Researcher: The target is the helix-turn-helix transcriptional regulator from Actinotignum urinale: MTSPLTPEQHVAWALARTVRSRREDLHMSQDDLAFSAGINRSTIQCLENAVSDLKTRVPANPRLHTLFKLADALDLTIGELLKDVEEAYGGPHASIDIEIRRNK

The starting nanobody, numbered sequentially along its chain, is: EVQLLESGGGLVQPGGSLRLSCAASGRPISNLLVAWFRQAPGKERELVSEIFLDGLIYYADSVKGRFTISRDNSKNTLYLQMNSLKPEDTAVYYCNALDPGAPNPEYYWGQGTLVTVSS

Here is the predicted structure of the unmutated complex.
């Protein structure tokens, strides 16, 4: 039995995978990334688990400035960092479009 | 595809103990985020405990100190040791898993195992 993720959860997990995969490609530990980006290690842990807080399971929603710090530390443009995030979400009309498309 | 099967539920007196098991198949449990949820009659399903990717463990405040989540990777099985049980712990307990490496991840759920703590 399965249940779908919300759009917010899909976005959070897409970011989590991109950050983790790129960090590992660069042979960086979570501590290395935290230091390079100027972000707390605990924030990196939460991001890679796609949550804003381990207690609540609320999907990660980092601030724009945090995203730029991550991109810089991972040697990516913001567009490269967010490429799979955009695809995972399906754009601003995804929830409305799902009902409309299923009825067409 | 991940399949989850819970067992170990039953009737127990207050102050008693039970150990729930969740046998996973389809993927190694070591690669999954794994959790226990519970749903009491007339209430929404709530998170009880979770093991995160880096081994961090979360417990809901209502069970902290009484419940212990663990896993045995060689048996591909998740456990919940429940001690000092209270009537408030009466619920259907669900095993939950997520493959964080999947491009379109989904939550997998077991069918649940009933725990009844008689007052």

Modeller: All structures and binding changes here come from a model's predictions for each variant, not from measurement.

Researcher: Do F to I at position 52 and L to E at position 98 make the nanobody a weaker binder?

Modeller: Yes, it is predicted to be far weaker. In the starting design, our reference, F52 in CDR2 rests on target N49 and L54, and L98 in CDR3 on target W13. The variant has no reliable pose, but losing a ring and placing a charge against tryptophan could both hurt.

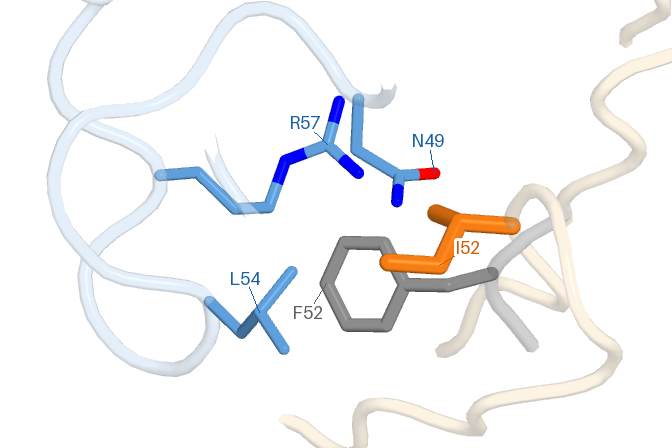
F to I at position 52 near target N49, L54 and R57, with the old side chain gray, the new one orange and target residues blue. Throughout, dashed lines are the polar contacts of just the one model drawn; some don't hold up in repeat predictions, and the text doesn't count them.

Researcher: Would E to L at position 106 with Y to D at position 107 bind better or worse?

Modeller: Far worse than the reference, by prediction. In CDR3, E106 hydrogen-bonds to target T2, while Y107 pairs backbones with target S3 and lies against L5 and R57. The new pose is uncertain, but leucine's side chain cannot hydrogen-bond, and aspartate lacks tyrosine's broad surface.

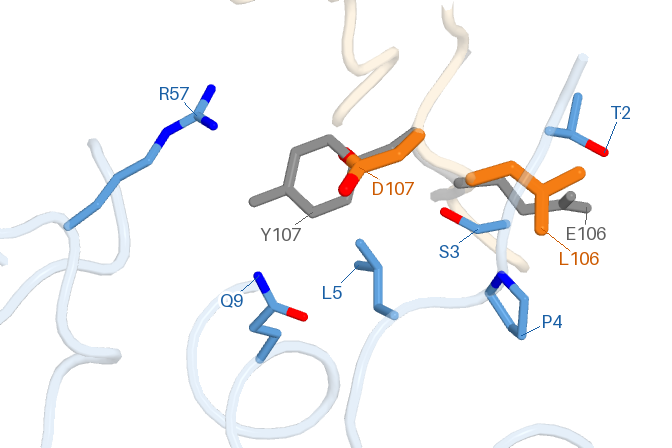
E to L at position 106 and Y to D at position 107 near target T2, S3, L5 and R57.

Researcher: Do F to Y at position 52, N to I at position 96 and G to Y at position 101 improve or worsen binding?

Modeller: They worsen predicted binding sharply, leaving no dependable pose. Isoleucine cannot reproduce the hydrogen bond from CDR3's N96 to target R57. The tyrosines add bulk by target N49 and L54, and where G101 only grazes target R17. Any of these could be responsible.

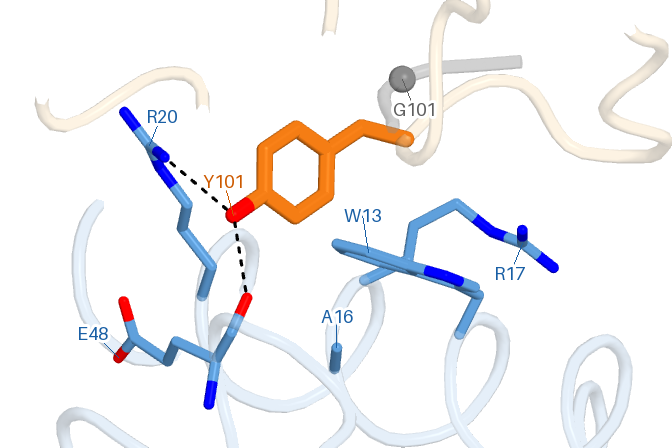
G to Y at position 101 near target W13, R17 and R20.

Researcher: Are L to R at position 53, L to M at position 56 and G to L at position 101 favourable or unfavourable?

Modeller: Unfavourable, the model predicts. In the reference's CDR2, the L53 backbone hydrogen-bonds to target N49, and L56 touches target L54. The variant cannot be placed with confidence, so contacts do not explain the loss.

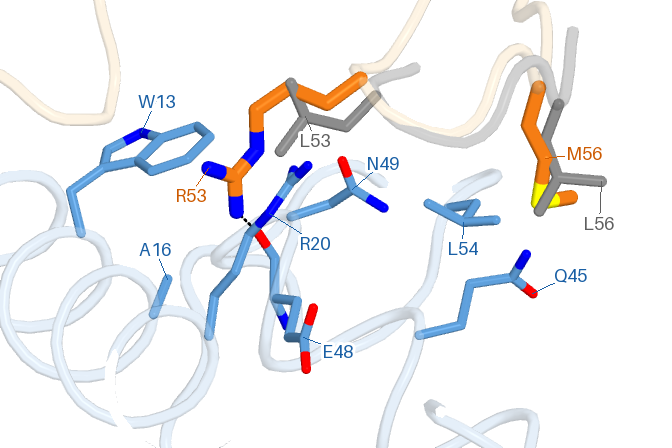
L to R at position 53 and L to M at position 56 near target R20, Q45, N49 and L54.

Researcher: Describe the affinity change from F to D at position 52, P to L at position 100 and G to S at position 101.

Modeller: Predicted affinity falls. D52 keeps target N49 and hydrogen-bonds to Q45, but gives up target L54. L100 still meets target W13 and adds a backbone bond to R17, while S101 makes no lasting contact. Binder D54 trades target Q45 for R20, Q30 and N49, but binder N96 and Y107 both lose target R57. The new polar bonds apparently fail to repay those losses.

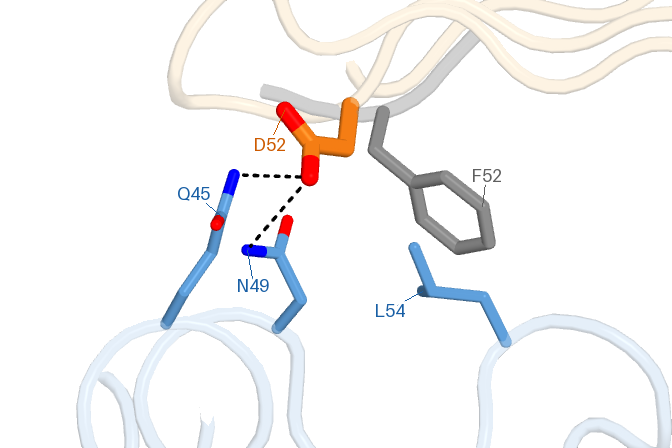
F to D at position 52 near target Q45, N49 and L54.

Researcher: Briefly: D to E at position 54, A to E at position 102, N to Y at position 104, and binding?

Modeller: They improve predicted binding, and this becomes the reference. Binder D54 hydrogen-bonds to target Q45; the longer E54 instead forms a salt bridge with target R20, despite the like-charged E24 nearby. E102 retains the backbone bond to target R17, and Y104 meets target H10 where asparagine had no steady partner. Binder Y58 loses its bond to target K55. The added reach plausibly helps, though no edit is isolated.

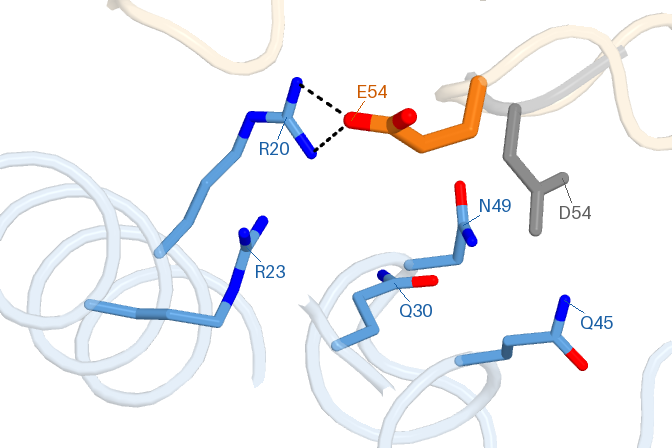
D to E at position 54 near target R20, R23, Q30 and Q45.

Researcher: Do F to L at position 52, P to R at position 105 and Y to K at position 107 weaken binding?

Modeller: Yes, greatly, in a prediction that settles on no clear pose. The edits remove the rings lying against target N49 and L54, W13, and L5 and R57, respectively. Lysine may also be repelled by target R57.

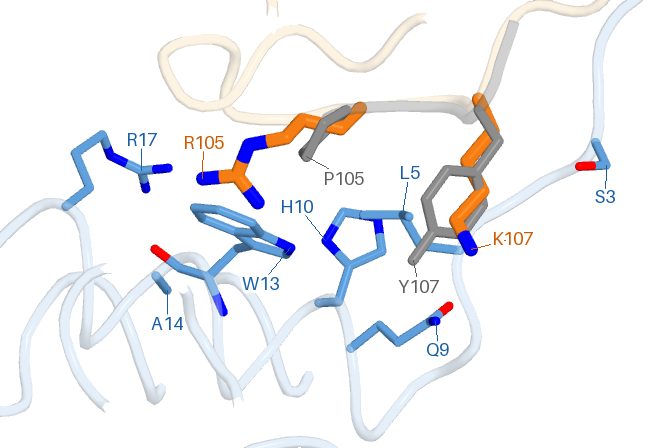
P to R at position 105 and Y to K at position 107 near target L5, Q9 and W13.

Researcher: Would F to M at position 52 with L to F at position 98 bind better or worse?

Modeller: Worse than the reference, as modelled. M52 keeps target N49 and L54, and F98 keeps target L5 and W13. Binder L53 loses packing against target N49, while Y58 gains target R57. Such similar contacts explain little; the difference may lie in shape.

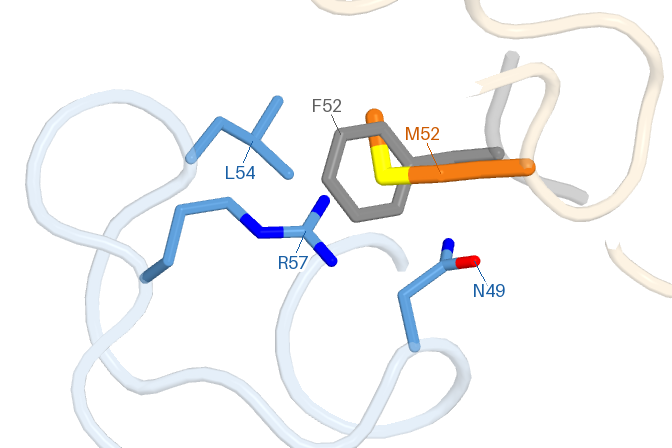
F to M at position 52 near target N49, L54 and R57.

Researcher: Do L to N at position 33 and L to I at position 98 improve or worsen binding?

Modeller: They improve it in the prediction, and both are carried forward. In CDR1, L33 leans on target W13, whereas N33 hydrogen-bonds to target N49. I98 keeps target W13 but leaves L5. Binder L53 lets go of target N49, and E102 of target R17. The amide pairing may suit this spot better, though isoleucine could contribute too.

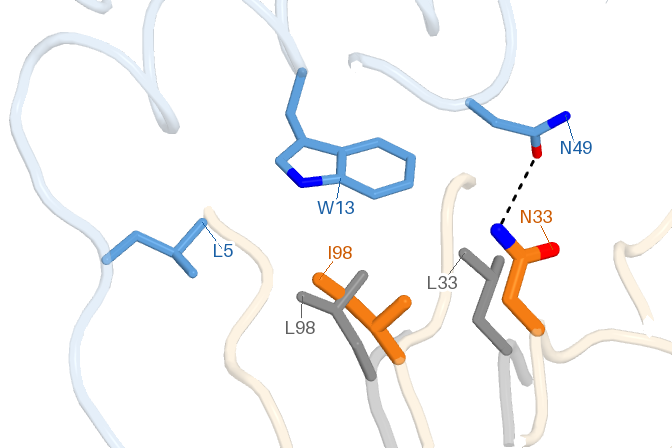
L to N at position 33 and L to I at position 98 near target L5, W13 and N49.

Researcher: Are P to Y at position 103 and P to D at position 105 favourable or unfavourable?

Modeller: Strongly unfavourable for predicted binding. P103 sits against target R17, and P105 against target L5 and W13. No trustworthy pose emerges. Replacing both prolines may loosen CDR3, and aspartate is a poor match for that hydrophobic patch.

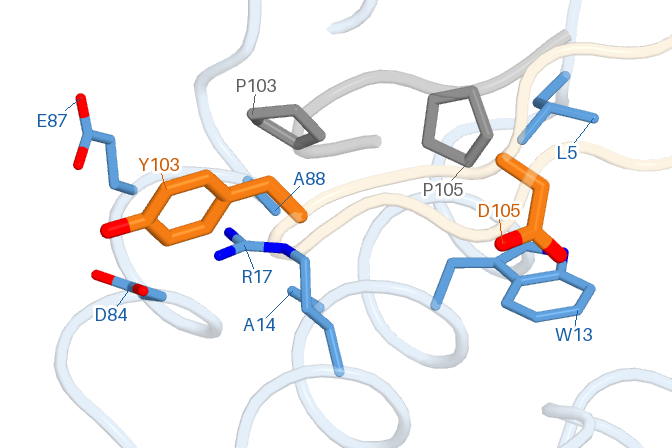
P to Y at position 103 and P to D at position 105, laid onto the reference's pose near target L5, W13 and R17.

Researcher: Describe the affinity change from G to D at position 55 and G to R at position 101.

Modeller: Predicted affinity rises, making this the reference. Position 55 in CDR2 has no steady contact before or after. Where glycine only brushes target R17, R101 reaches a salt bridge with target E24, despite approaching the positive R20. Binder E54 also gains packing on target Q30. The bridge is a likely contributor, and the earlier tyrosine, leucine and serine could not form it, but D55 may act indirectly.

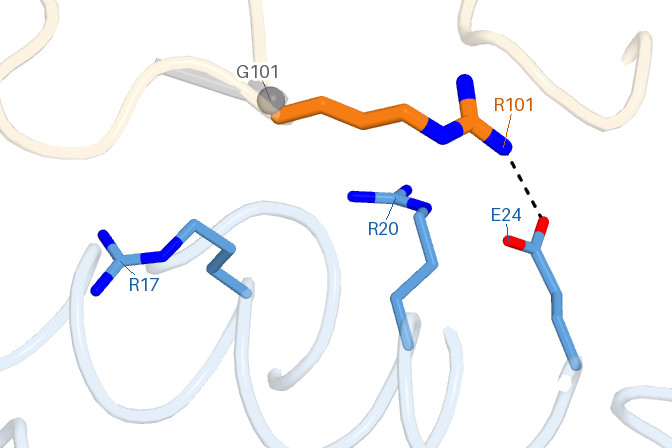
G to R at position 101 near target R17, R20 and E24.

Researcher: Briefly: F to R at position 52, L to Y at position 53, and binding?

Modeller: They severely impair predicted binding. R52 keeps target N49 and L54, adding a bond to the latter's backbone. Y53 stays on target R20 and gains hydrogen bonds to E24 and N49. However, binder E54 loses its salt bridge with target R20. That loss, or the cost of partly burying arginine, may outweigh the additions.

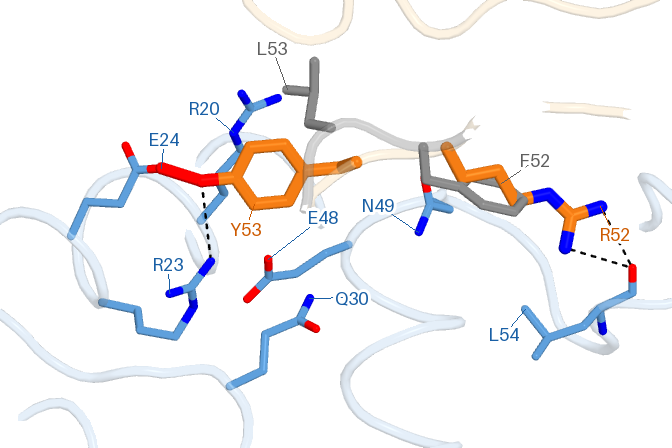
F to R at position 52 and L to Y at position 53 near target R20, E24, N49 and L54.

Researcher: Do L to R at position 53 and P to G at position 103 make a weaker binder?

Modeller: Yes, much weaker by prediction. Leucine rests on target R20; arginine bridges to target E24 but brings a like charge beside R20. Binder E54 loses target R23 and its Q30 packing, gaining a bond to N49. Position 103 hardly reaches target R17 either way, though glycine may make the loop floppier.

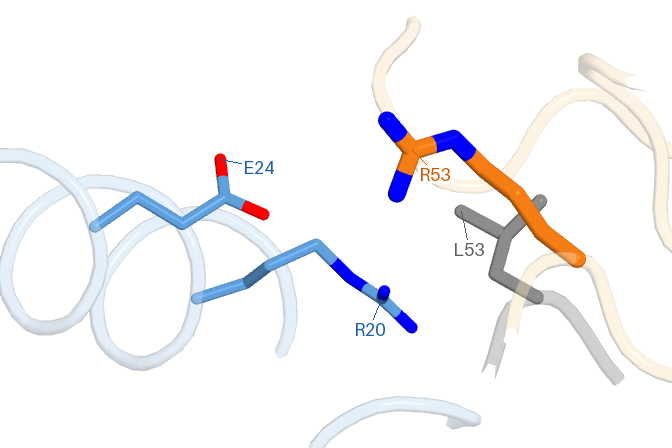
L to R at position 53 near target R20 and E24.

Researcher: Would I to W at position 98 with P to V at position 100 bind better or worse?

Modeller: Far worse than the reference, the model predicts. W98 extends beyond target W13 to N49 and R57, while V100 leaves W13 for N49. Binder E106 loses target T2, and E54 loses target R23. The bulky ring may push the interface out of register.

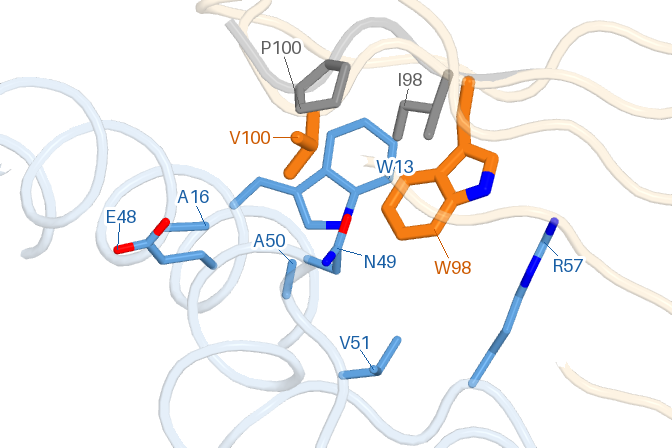
I to W at position 98 and P to V at position 100 near target W13, N49 and R57.

Researcher: Do E to I at position 54, N to Y at position 96 and E to Q at position 106 improve or worsen binding?

Modeller: They greatly worsen the prediction, with no credible pose. Isoleucine cannot make E54's salt bridges to target R20 and R23 or its hydrogen bond to Q30. Tyrosine may be too large for N96's place by target R57. Glutamine could still bond to target T2, so it seems the mildest edit.

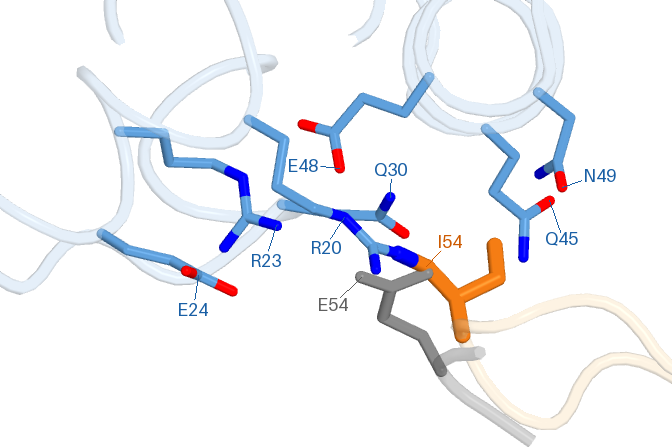
E to I at position 54 near target R20, R23 and Q30.

Researcher: Are L to G at position 56, I to L at position 98 and Y to F at position 107 favourable or unfavourable?

Modeller: Highly unfavourable, as computed. G56 loses target L54 and scarcely reaches Q45, while L98 keeps target W13. F107 only skims target M1, T2 and S3, losing tyrosine's backbone pairing and packing. Binder F37 and N96 also lose target R57. A new bridge from binder D61 to target K55 evidently does not compensate.

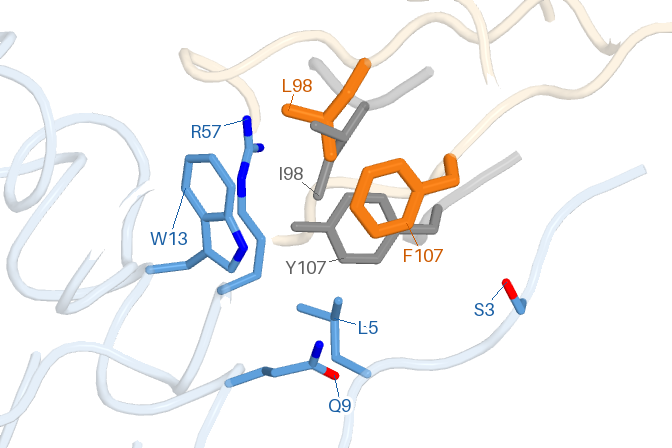
I to L at position 98 and Y to F at position 107 near target S3, L5, W13 and R57.

Researcher: Which design is best overall?

Modeller: The current reference, which adds N33, E54, D55, I98, R101, E102 and Y104 to the start. It has a confidently modelled interface and far better predicted binding: EVQLLESGGGLVQPGGSLRLSCAASGRPISNLNVAWFRQAPGKERELVSEIFLEDLIYYADSVKGRFTISRDNSKNTLYLQMNSLKPEDTAVYYCNAIDPREPYPEYYWGQGTLVTVSS

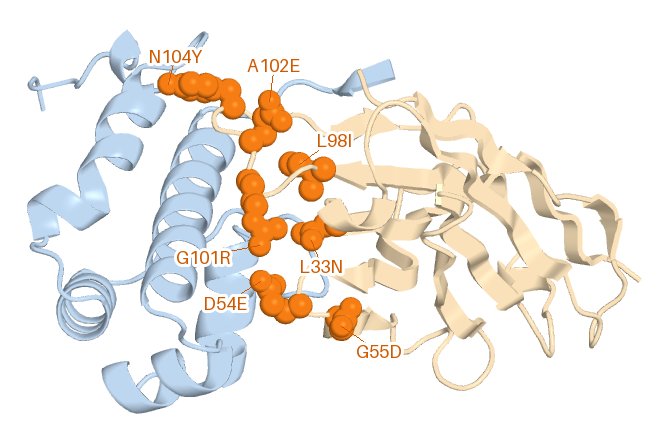
The final complex, with the target pale blue, the binder pale orange and side chains that differ from the start as orange spheres.

Researcher: What does this target want from a binder?

Modeller: Since edits come in groups, preferences at single positions are inferred. The predictions favour backbone pairing with the target's N-terminal strand through binder Y107 and W109, with E106 bonding to target T2. Target L5 and W13 suit compact hydrophobic side chains, here I98, P100 and P105. Target R57 is held by binder F37 and Y107, a salt bridge from E50 and a hydrogen bond from N96.

Around target N49 and L54, they favour an amide at binder position 33, phenylalanine at 52 and leucine at 56. The target's charged helix suits long, complementary side chains: binder E54 for R20 and R23, and R101 for E24, with L53 resting on R20. Binder Y104 adds a hydrogen bond to target E87.

They disfavour replacing binder F52, N96, Y107 or the CDR3 prolines, putting a large ring or a charge at 98, and placing arginine at 53. Extra contacts tend not to pay when existing anchors are lost.